# A two-helix minibinder against a YbgA family protein

The starting design is a 63-residue minibinder, two helices joined by an acidic loop, lying against a helical face of a YbgA family protein from Gracilibacillus oryzae.

Target: MMAQKRGRNAMEDHAFLFYKKWIEKDYENLKETPSAANLVQFQTRHKYLFMALQPAIQKQIGRMIAGWNSDSLNQMDERITNMLAEKPSRGSVANSLMHMFGYFRNELAERQKREFLDSVEKYRSGLLEIELILKQLKEWAESYDEDYLNRQSIFSILDT

Starting design: QTPEEEQEELLEELLELYRELDEAEEEREEDEDEYDDEEDDELEELQERLEEKIEEFLRAISR

Backbone model:
Amino acid sequence: MMAQKRGRNAMEDHAFLFYKKWIEKDYENLKETPSAANLVQFQTRHKYLFMALQPAIQKQIGRMIAGWNSDSLNQMDERITNMLAEKPSRGSVANSLMHMFGYFRNELAERQKREFLDSVEKYRSGLLEIELILKQLKEWAESYDEDYLNRQSIFSILDT
Amino acid sequence: QTPEEEQEELLEELLELYRELDEAEEEREEDEDEYDDEEDDELEELQERLEEKIEEFLRAISR
Repeated sequence: MMAQKRGRNAMEDHAFLFYKKWIEKDYENLKETPSAANLVQFQTRHKYLFMALQPAIQKQIGRMIAGWNSDSLNQMDERITNMLAEKPSRGSVANSLMHMFGYFRNELAERQKREFLDSVEKYRSGLLEIELILKQLKEWAESYDEDYLNRQSIFSILDT
Repeated sequence: QTPEEEQEELLEELLELYRELDEAEEEREEDEDEYDDEEDDELEELQERLEEKIEEFLRAISR
């Protein structure tokens, strides 16, 4: 197993451990009261965090919601376990940050867009921590009243 | 109509949107070597509709 050979190219250890603990606790709550409605809420809270951790899981969860049945929770166990088995690349995290940035393309000045893109490239290179970029995205989500983004668990690390 | 019946109807509409999105995503995966601009626009529109319906559902169940 080569889990440790890309430490500089992966999400920071502190961030991954925080998110893993958060997701595991939230997933245990889901398992106590499983339903399609609760799975929708679960997916919604974690949309951009899951995109950062393992992009394919977002589509897999959507398929489970579309075809929800009594076996769906067993399938979810496997997917959550797989997603949390190793840290994602910084590239995968940056992709999620860029998707959230897209909500603001029509609101931001060119200088703000360039500064954000430069910050994401520094993140990819290991020169920034995720919190700096998330803080900027959270400030924009609040300023422009993006309720979907304001509820995202990826921002929860900022409240520690 | 009761609030519980309204919530159930919203959930069914949500589930239909998830099915539509899944079908659109499957089509994109099958045609990955083709021009994707129209498929990307369709997925974006479905995502926006899904987000709007999710917020409607969440408002309904938060009472």

On the binder's first helix, Tyr18 sits among target Val40, Gln43, Gly62, Ile65 and Ala66, while acidic side chains farther along meet target Lys59 and Arg63. The second helix runs past target Ala37, Gln41 and Thr44, and its Glu51 reaches target Lys47, Tyr103 and Tyr148.

All structures and outcomes here are computed, and no statement about binding has been tested experimentally. Each candidate carries replacements in the binder and is compared with the incumbent, the best design so far.

## E29W/I61T

Binder Glu29 forms salt bridges with target Lys59 and Arg63, and binder Ile61 rests against target Gln41. The modelled interface deteriorates, with no reliable placement for the binder. Losing the charge pairs or the hydrophobic contact could be responsible.

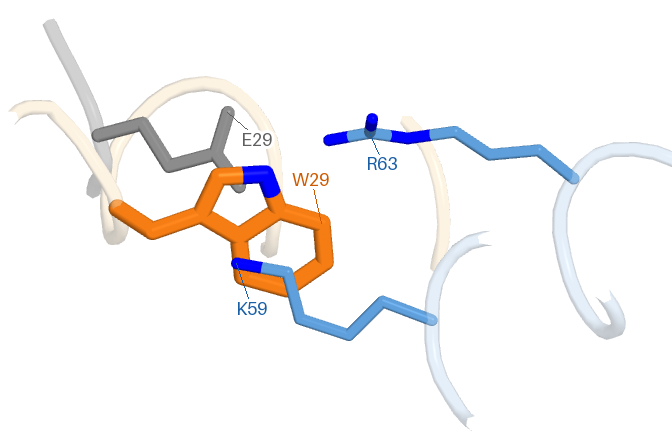
E29W overlaid on the incumbent's pose near target Lys59 and Arg63, with the old side chain gray, the new one orange and target residues blue. Here and below, any dashes link polar atoms that lie close in one sampled model; the text counts only contacts that most of the models share.

## E25K/Q47K

Binder Glu25 lies against target Lys59, while binder Gln47 has no lasting partner. This candidate is less likely to bind, by the model, and its position is uncertain. A lysine at 25 may be repelled by the basic patch it faces.

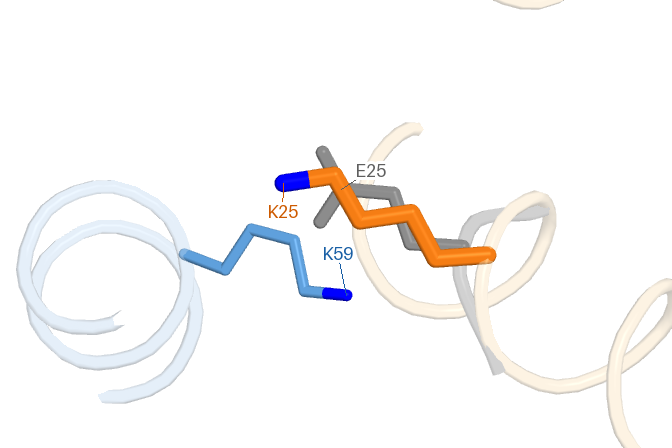
E25K overlaid on the incumbent's pose beside target Lys59.

## F57W

Binder Phe57, on the second helix, touches only target Ala37. The modelled interface improves greatly, and this candidate becomes the incumbent. Trp57 keeps Ala37 and adds target Val40 and Gln41, so the larger indole probably covers surface that the phenyl ring leaves exposed.

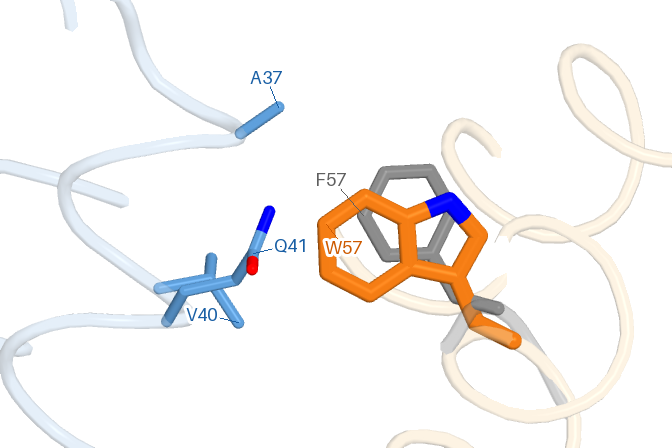
F57W with target Ala37, Val40 and Gln41.

## L11F/Y18F/E25W

On the first helix, Leu11 touches target Ala37, Tyr18 hydrogen-bonds to target Gln43, and Glu25 contacts target Lys59. The combination is predicted to be strongly deleterious. Phe11 extends to target Ala36 and Val40, and Trp25 stays on Lys59. Phe18 keeps its other neighbours but loses Gln43, making the missing hydroxyl the leading suspect.

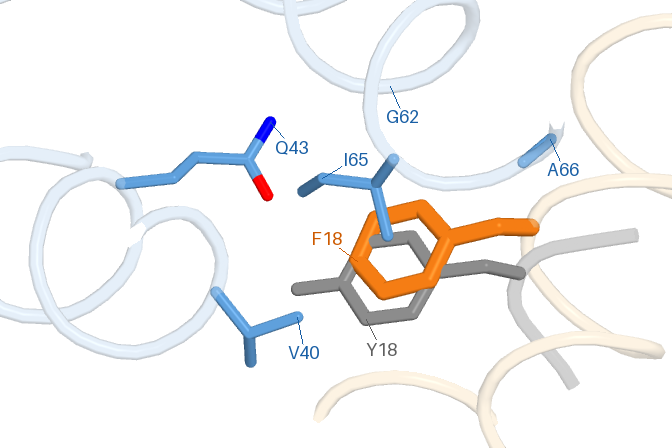
Y18F among target Val40, Gln43, Gly62, Ile65 and Ala66.

## E55W

In the incumbent, binder Glu55 pairs with target Arg151 and lies against target Tyr148 and the like-charged Asp147. With tryptophan here, the modelled interface deteriorates. Trp55 touches Asp147 and Arg151, but the salt bridge and Tyr148 contact go, as does binder Glu51's hydrogen bond to target Tyr103. These interactions apparently outweigh any repulsion from Asp147.

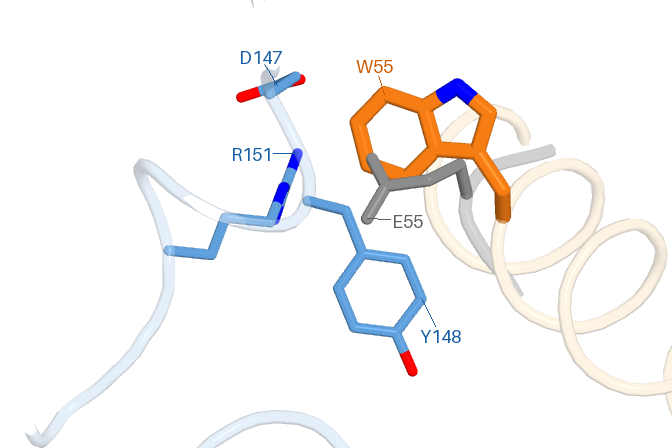
E55W beside target Asp147, Tyr148 and Arg151.

## I54F

Binder Ile54 sits against target Thr44 and Tyr148. Phenylalanine makes the design far less likely to bind, by the model, and no dependable arrangement emerges. The rigid ring may fit poorly where the compact, branched side chain sat.

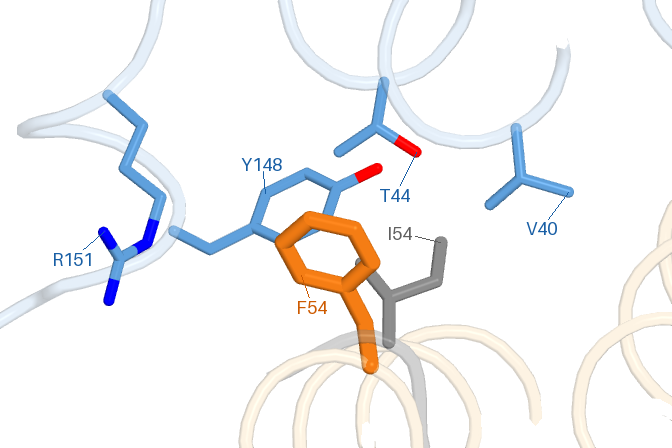
I54F near target Val40, Thr44, Tyr148 and Arg151.

## Y18W

Binder Tyr18 combines its hydrogen bond to target Gln43 with packing on target Val40, Gly62, Ile65 and Ala66. The replacement is predicted to be severely deleterious, leaving the docking uncertain. An indole probably cannot reproduce both the phenol's shape and the position of its hydroxyl.

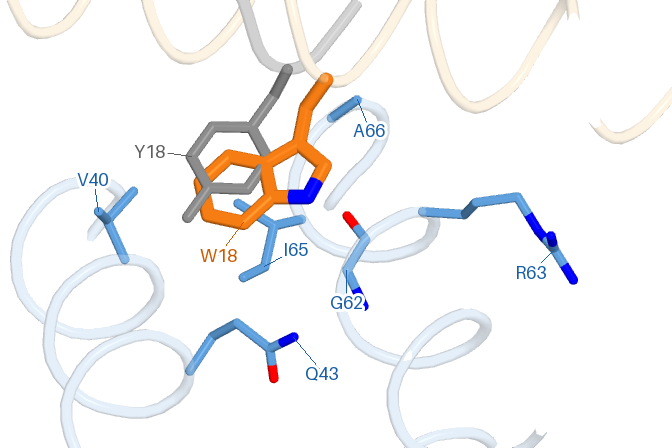
Y18W among target Val40, Gln43, Gly62, Arg63, Ile65 and Ala66.

## E25W/E29D/R59E

Binder Glu25 touches target Lys59, Glu29 pairs with target Lys59 and Arg63, and the binder's own Arg59 has no regular partner. The modelled interface improves, and all three replacements carry forward.

Trp25 spreads across target Lys59, Gly62 and Arg63, Asp29 retains both salt bridges, and Glu59 stays clear of the target. Binder Asp22 also gains target Ala66, and binder Ile54 gains target Val40. An indole lying along the basic side chains is a plausible source of the gain, though it is not isolated.

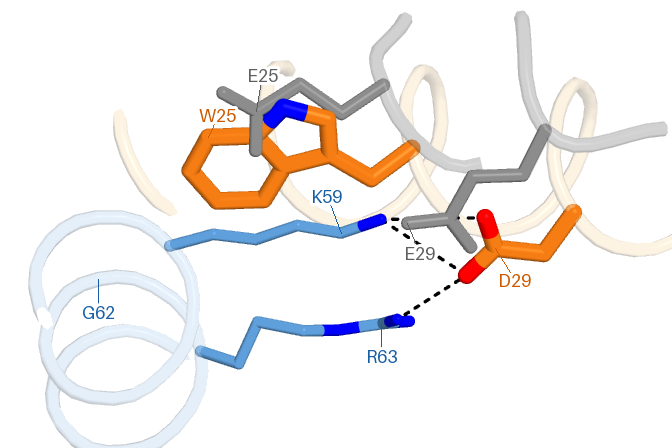
E25W/E29D with target Lys59, Gly62 and Arg63.

## Y18V/E26W

Binder Tyr18 still hydrogen-bonds to target Gln43, and binder Glu26 forms a salt bridge with target Arg63. By the model, this candidate is much less likely to bind, with no convincing binding mode. Valine lacks tyrosine's reach and hydroxyl, and removing the acid may add to the cost.

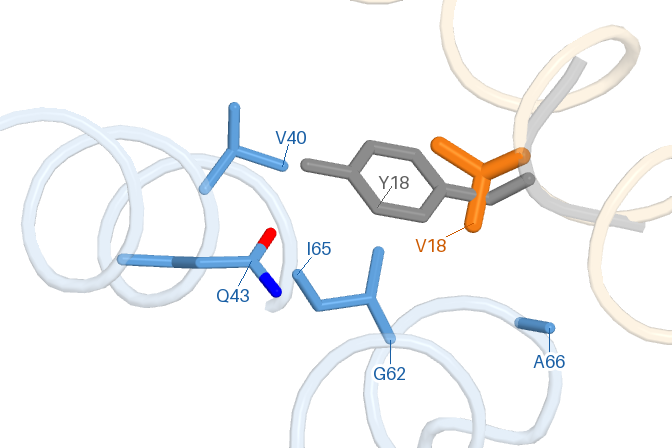
Y18V overlaid on the incumbent's pose among target Val40, Gln43, Gly62, Ile65 and Ala66.

## R19P/E55V/L58I

Binder Arg19 touches target Ala66, Glu55 pairs with target Arg151, and Leu58 lies against target Gln41 and Arg151. The modelled interface deteriorates sharply and cannot be placed reliably. Proline may disrupt the first helix, while valine cannot form the salt bridge.

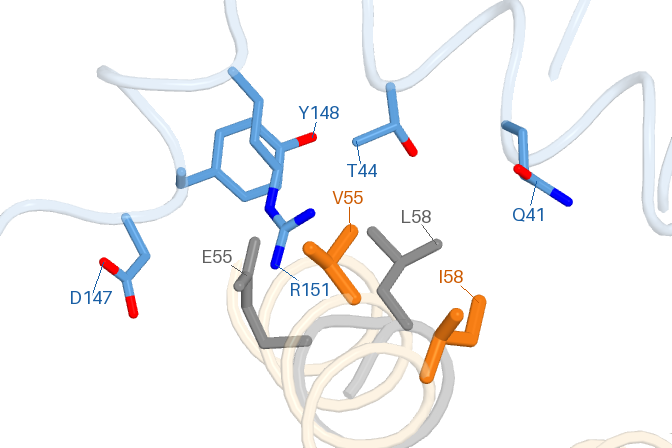
E55V/L58I overlaid on the incumbent's pose near target Gln41, Thr44, Asp147, Tyr148 and Arg151.

## E26Q/W57Y

Binder Glu26 pairs with target Arg63, and Trp57 covers target Ala37, Val40 and Gln41. The pair is predicted to be deleterious. Gln26 only grazes Arg63, Tyr57 merely brushes Ala37 and Gln41, and binder Glu55 loses its bridge to target Arg151. Reduced coverage at 57 would fit the earlier benefit of tryptophan.

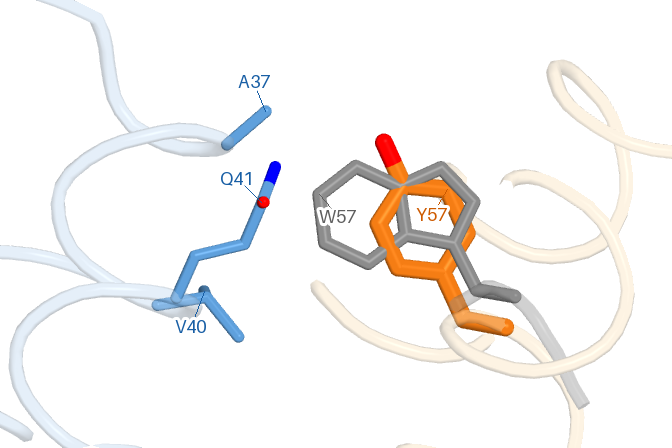
W57Y with target Ala37, Val40 and Gln41.

## D22F/D29S/E55D

All three binder acids make salt bridges: Asp22 to target Arg63, Asp29 to target Lys59 and Arg63, and Glu55 to target Arg151. The result is less likely to bind, by the model. Phe22 rests on target Arg63 and Ala66, Ser29 disengages, and Asp55 keeps its bridge. Removing two acids from one basic patch may be the cost.

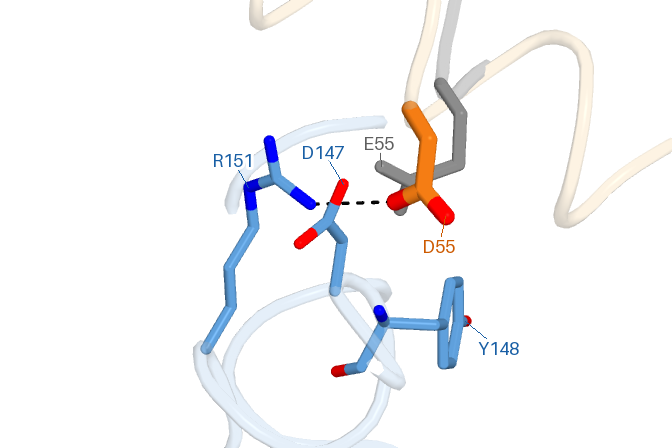
E55D beside target Asp147, Tyr148 and Arg151.

## L11E/E51T/I54V

Binder Leu11 touches target Ala37, Glu51 meets target Lys47 and Tyr148, and Ile54 contacts target Val40 and Thr44. A large deterioration of the modelled interface follows, with no settled placement. A charge facing nonpolar Ala37 could contribute, as could the two shortened side chains.

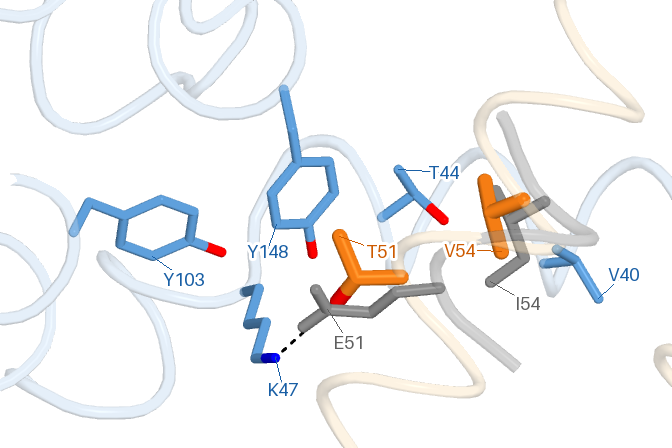
E51T/I54V near target Val40, Thr44, Lys47, Tyr103 and Tyr148.

## L14M/E51S/W57Y

Binder Leu14 and Trp57 both lie against target Val40, while Glu51 pairs with target Lys47. The model finds this candidate far less likely to bind and gives no trustworthy pose. Serine probably cannot reach Glu51's partners, and tyrosine has already been seen to cover less at 57.

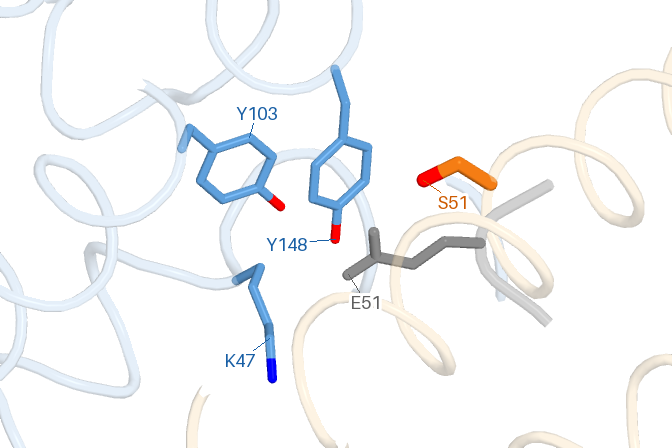
E51S near target Lys47, Tyr103 and Tyr148.

## I54L/E55Y

Binder Ile54 contacts target Val40 and Thr44, and Glu55 meets target Tyr148 and Arg151. These replacements are predicted to be deleterious. Leu54 only skims its partners, and Tyr55 keeps Tyr148 without the salt bridge. Binder Leu15 gains target Ala36, but binder Trp25, Glu51 and Leu58 each lose a contact, suggesting a shifted fit.

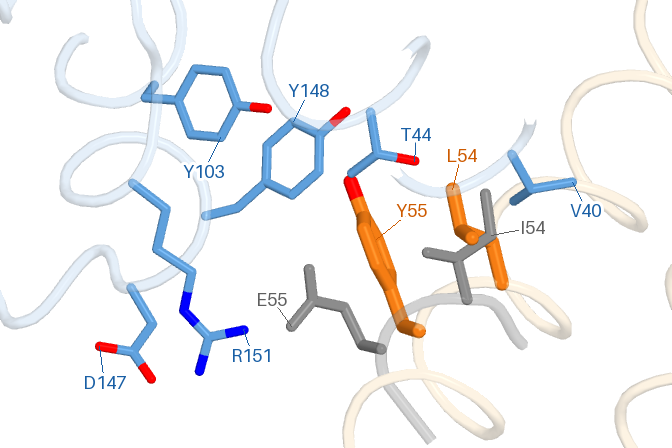
I54L/E55Y with target Val40, Thr44, Tyr103, Asp147, Tyr148 and Arg151.

## L11F/D22A

Binder Leu11 touches target Ala37, while Asp22 pairs with target Arg63 and contacts target Ala66. The modelled interface improves, giving a new incumbent. Phe11 spans target Ala36, Ala37 and Val40, and Ala22 makes only faint contact. Binder Glu51 gains packing on target Tyr103 but loses its bridge to target Lys47.

Broader hydrophobic coverage may outweigh the lost charge pairs, though neither replacement is tested alone. With L11F and E25W both now in improved designs, Y18F looks more clearly like the liability in their earlier combination.

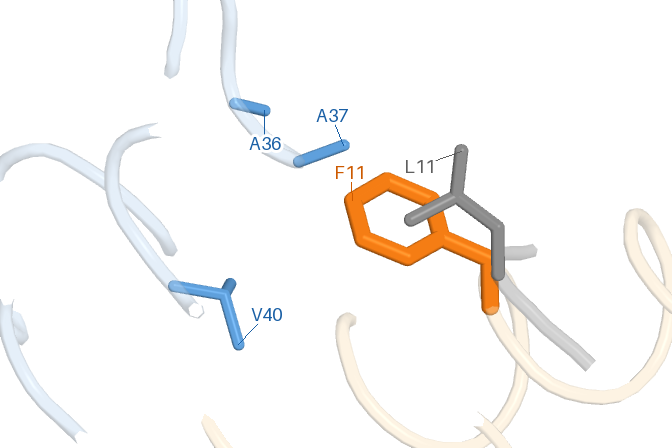
L11F with target Ala36, Ala37 and Val40.

## Y18W/I54M/E55L

Binder Tyr18 hydrogen-bonds to target Gln43, Ile54 touches target Val40 and Thr44, and Glu55 engages both target Arg151 and the backbone of target Tyr148. The modelled interface deteriorates markedly. Trp18 loses the hydrogen bond along with target Val40 and Ala66. Met54 adds Tyr148, and Leu55 keeps its neighbours without bonding to them. The extra packing apparently cannot make up for the lost polar interactions.

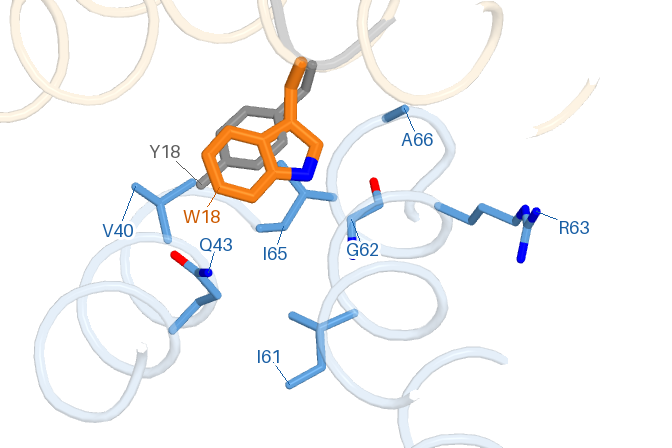
Y18W among target Val40, Gln43, Ile61, Gly62, Arg63, Ile65 and Ala66.

## The final design

The best design carries L11F/D22A/E25W/E29D/F57W/R59E. Its interface is predicted with confidence, and by the model it is far more likely to bind than the start.

Final design: QTPEEEQEELFEELLELYRELAEAWEERDEDEDEYDDEEDDELEELQERLEEKIEEWLEAISR

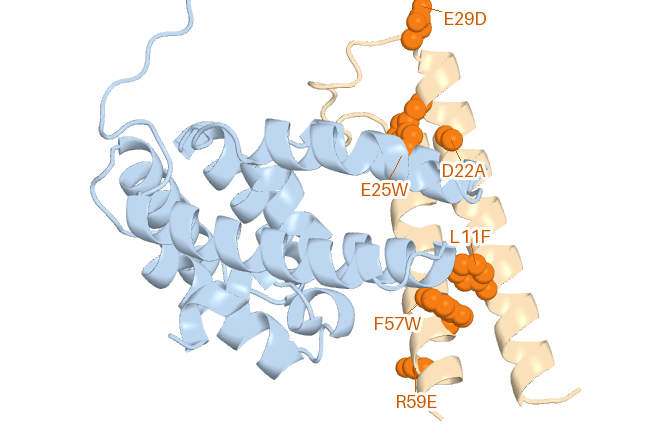
The final complex, with the target pale blue, the binder pale orange and side chains that differ from the start as orange spheres.

## What this target wants

The predictions favor broad aromatic coverage of the target's Ala36, Ala37, Val40 and Gln41 patch. Tryptophan at binder position 57 has the clearest support, with Phe11 and Leu14 alongside. Trp25 appears to suit target Lys59, Gly62 and Arg63. Nearby acids complement that basic patch, although the salt bridge from binder position 22 is dispensable.

Elsewhere the model prefers the original binder residues: Tyr18 for its fit and hydrogen bond to target Gln43, Ile54 against target Val40 and Thr44, Glu51 reaching target Tyr103, and Glu55 pairing with target Arg151. Every candidate altering one of these fares worse, though only the bulky replacements at 18, 54 and 55 are tested alone.

The predictions argue against extra bulk at those three positions and against losing Tyr18's hydroxyl. On less direct evidence, they also disfavor short side chains at binder position 51, lysine facing the basic patch, charge facing target Ala37, and proline within the first helix.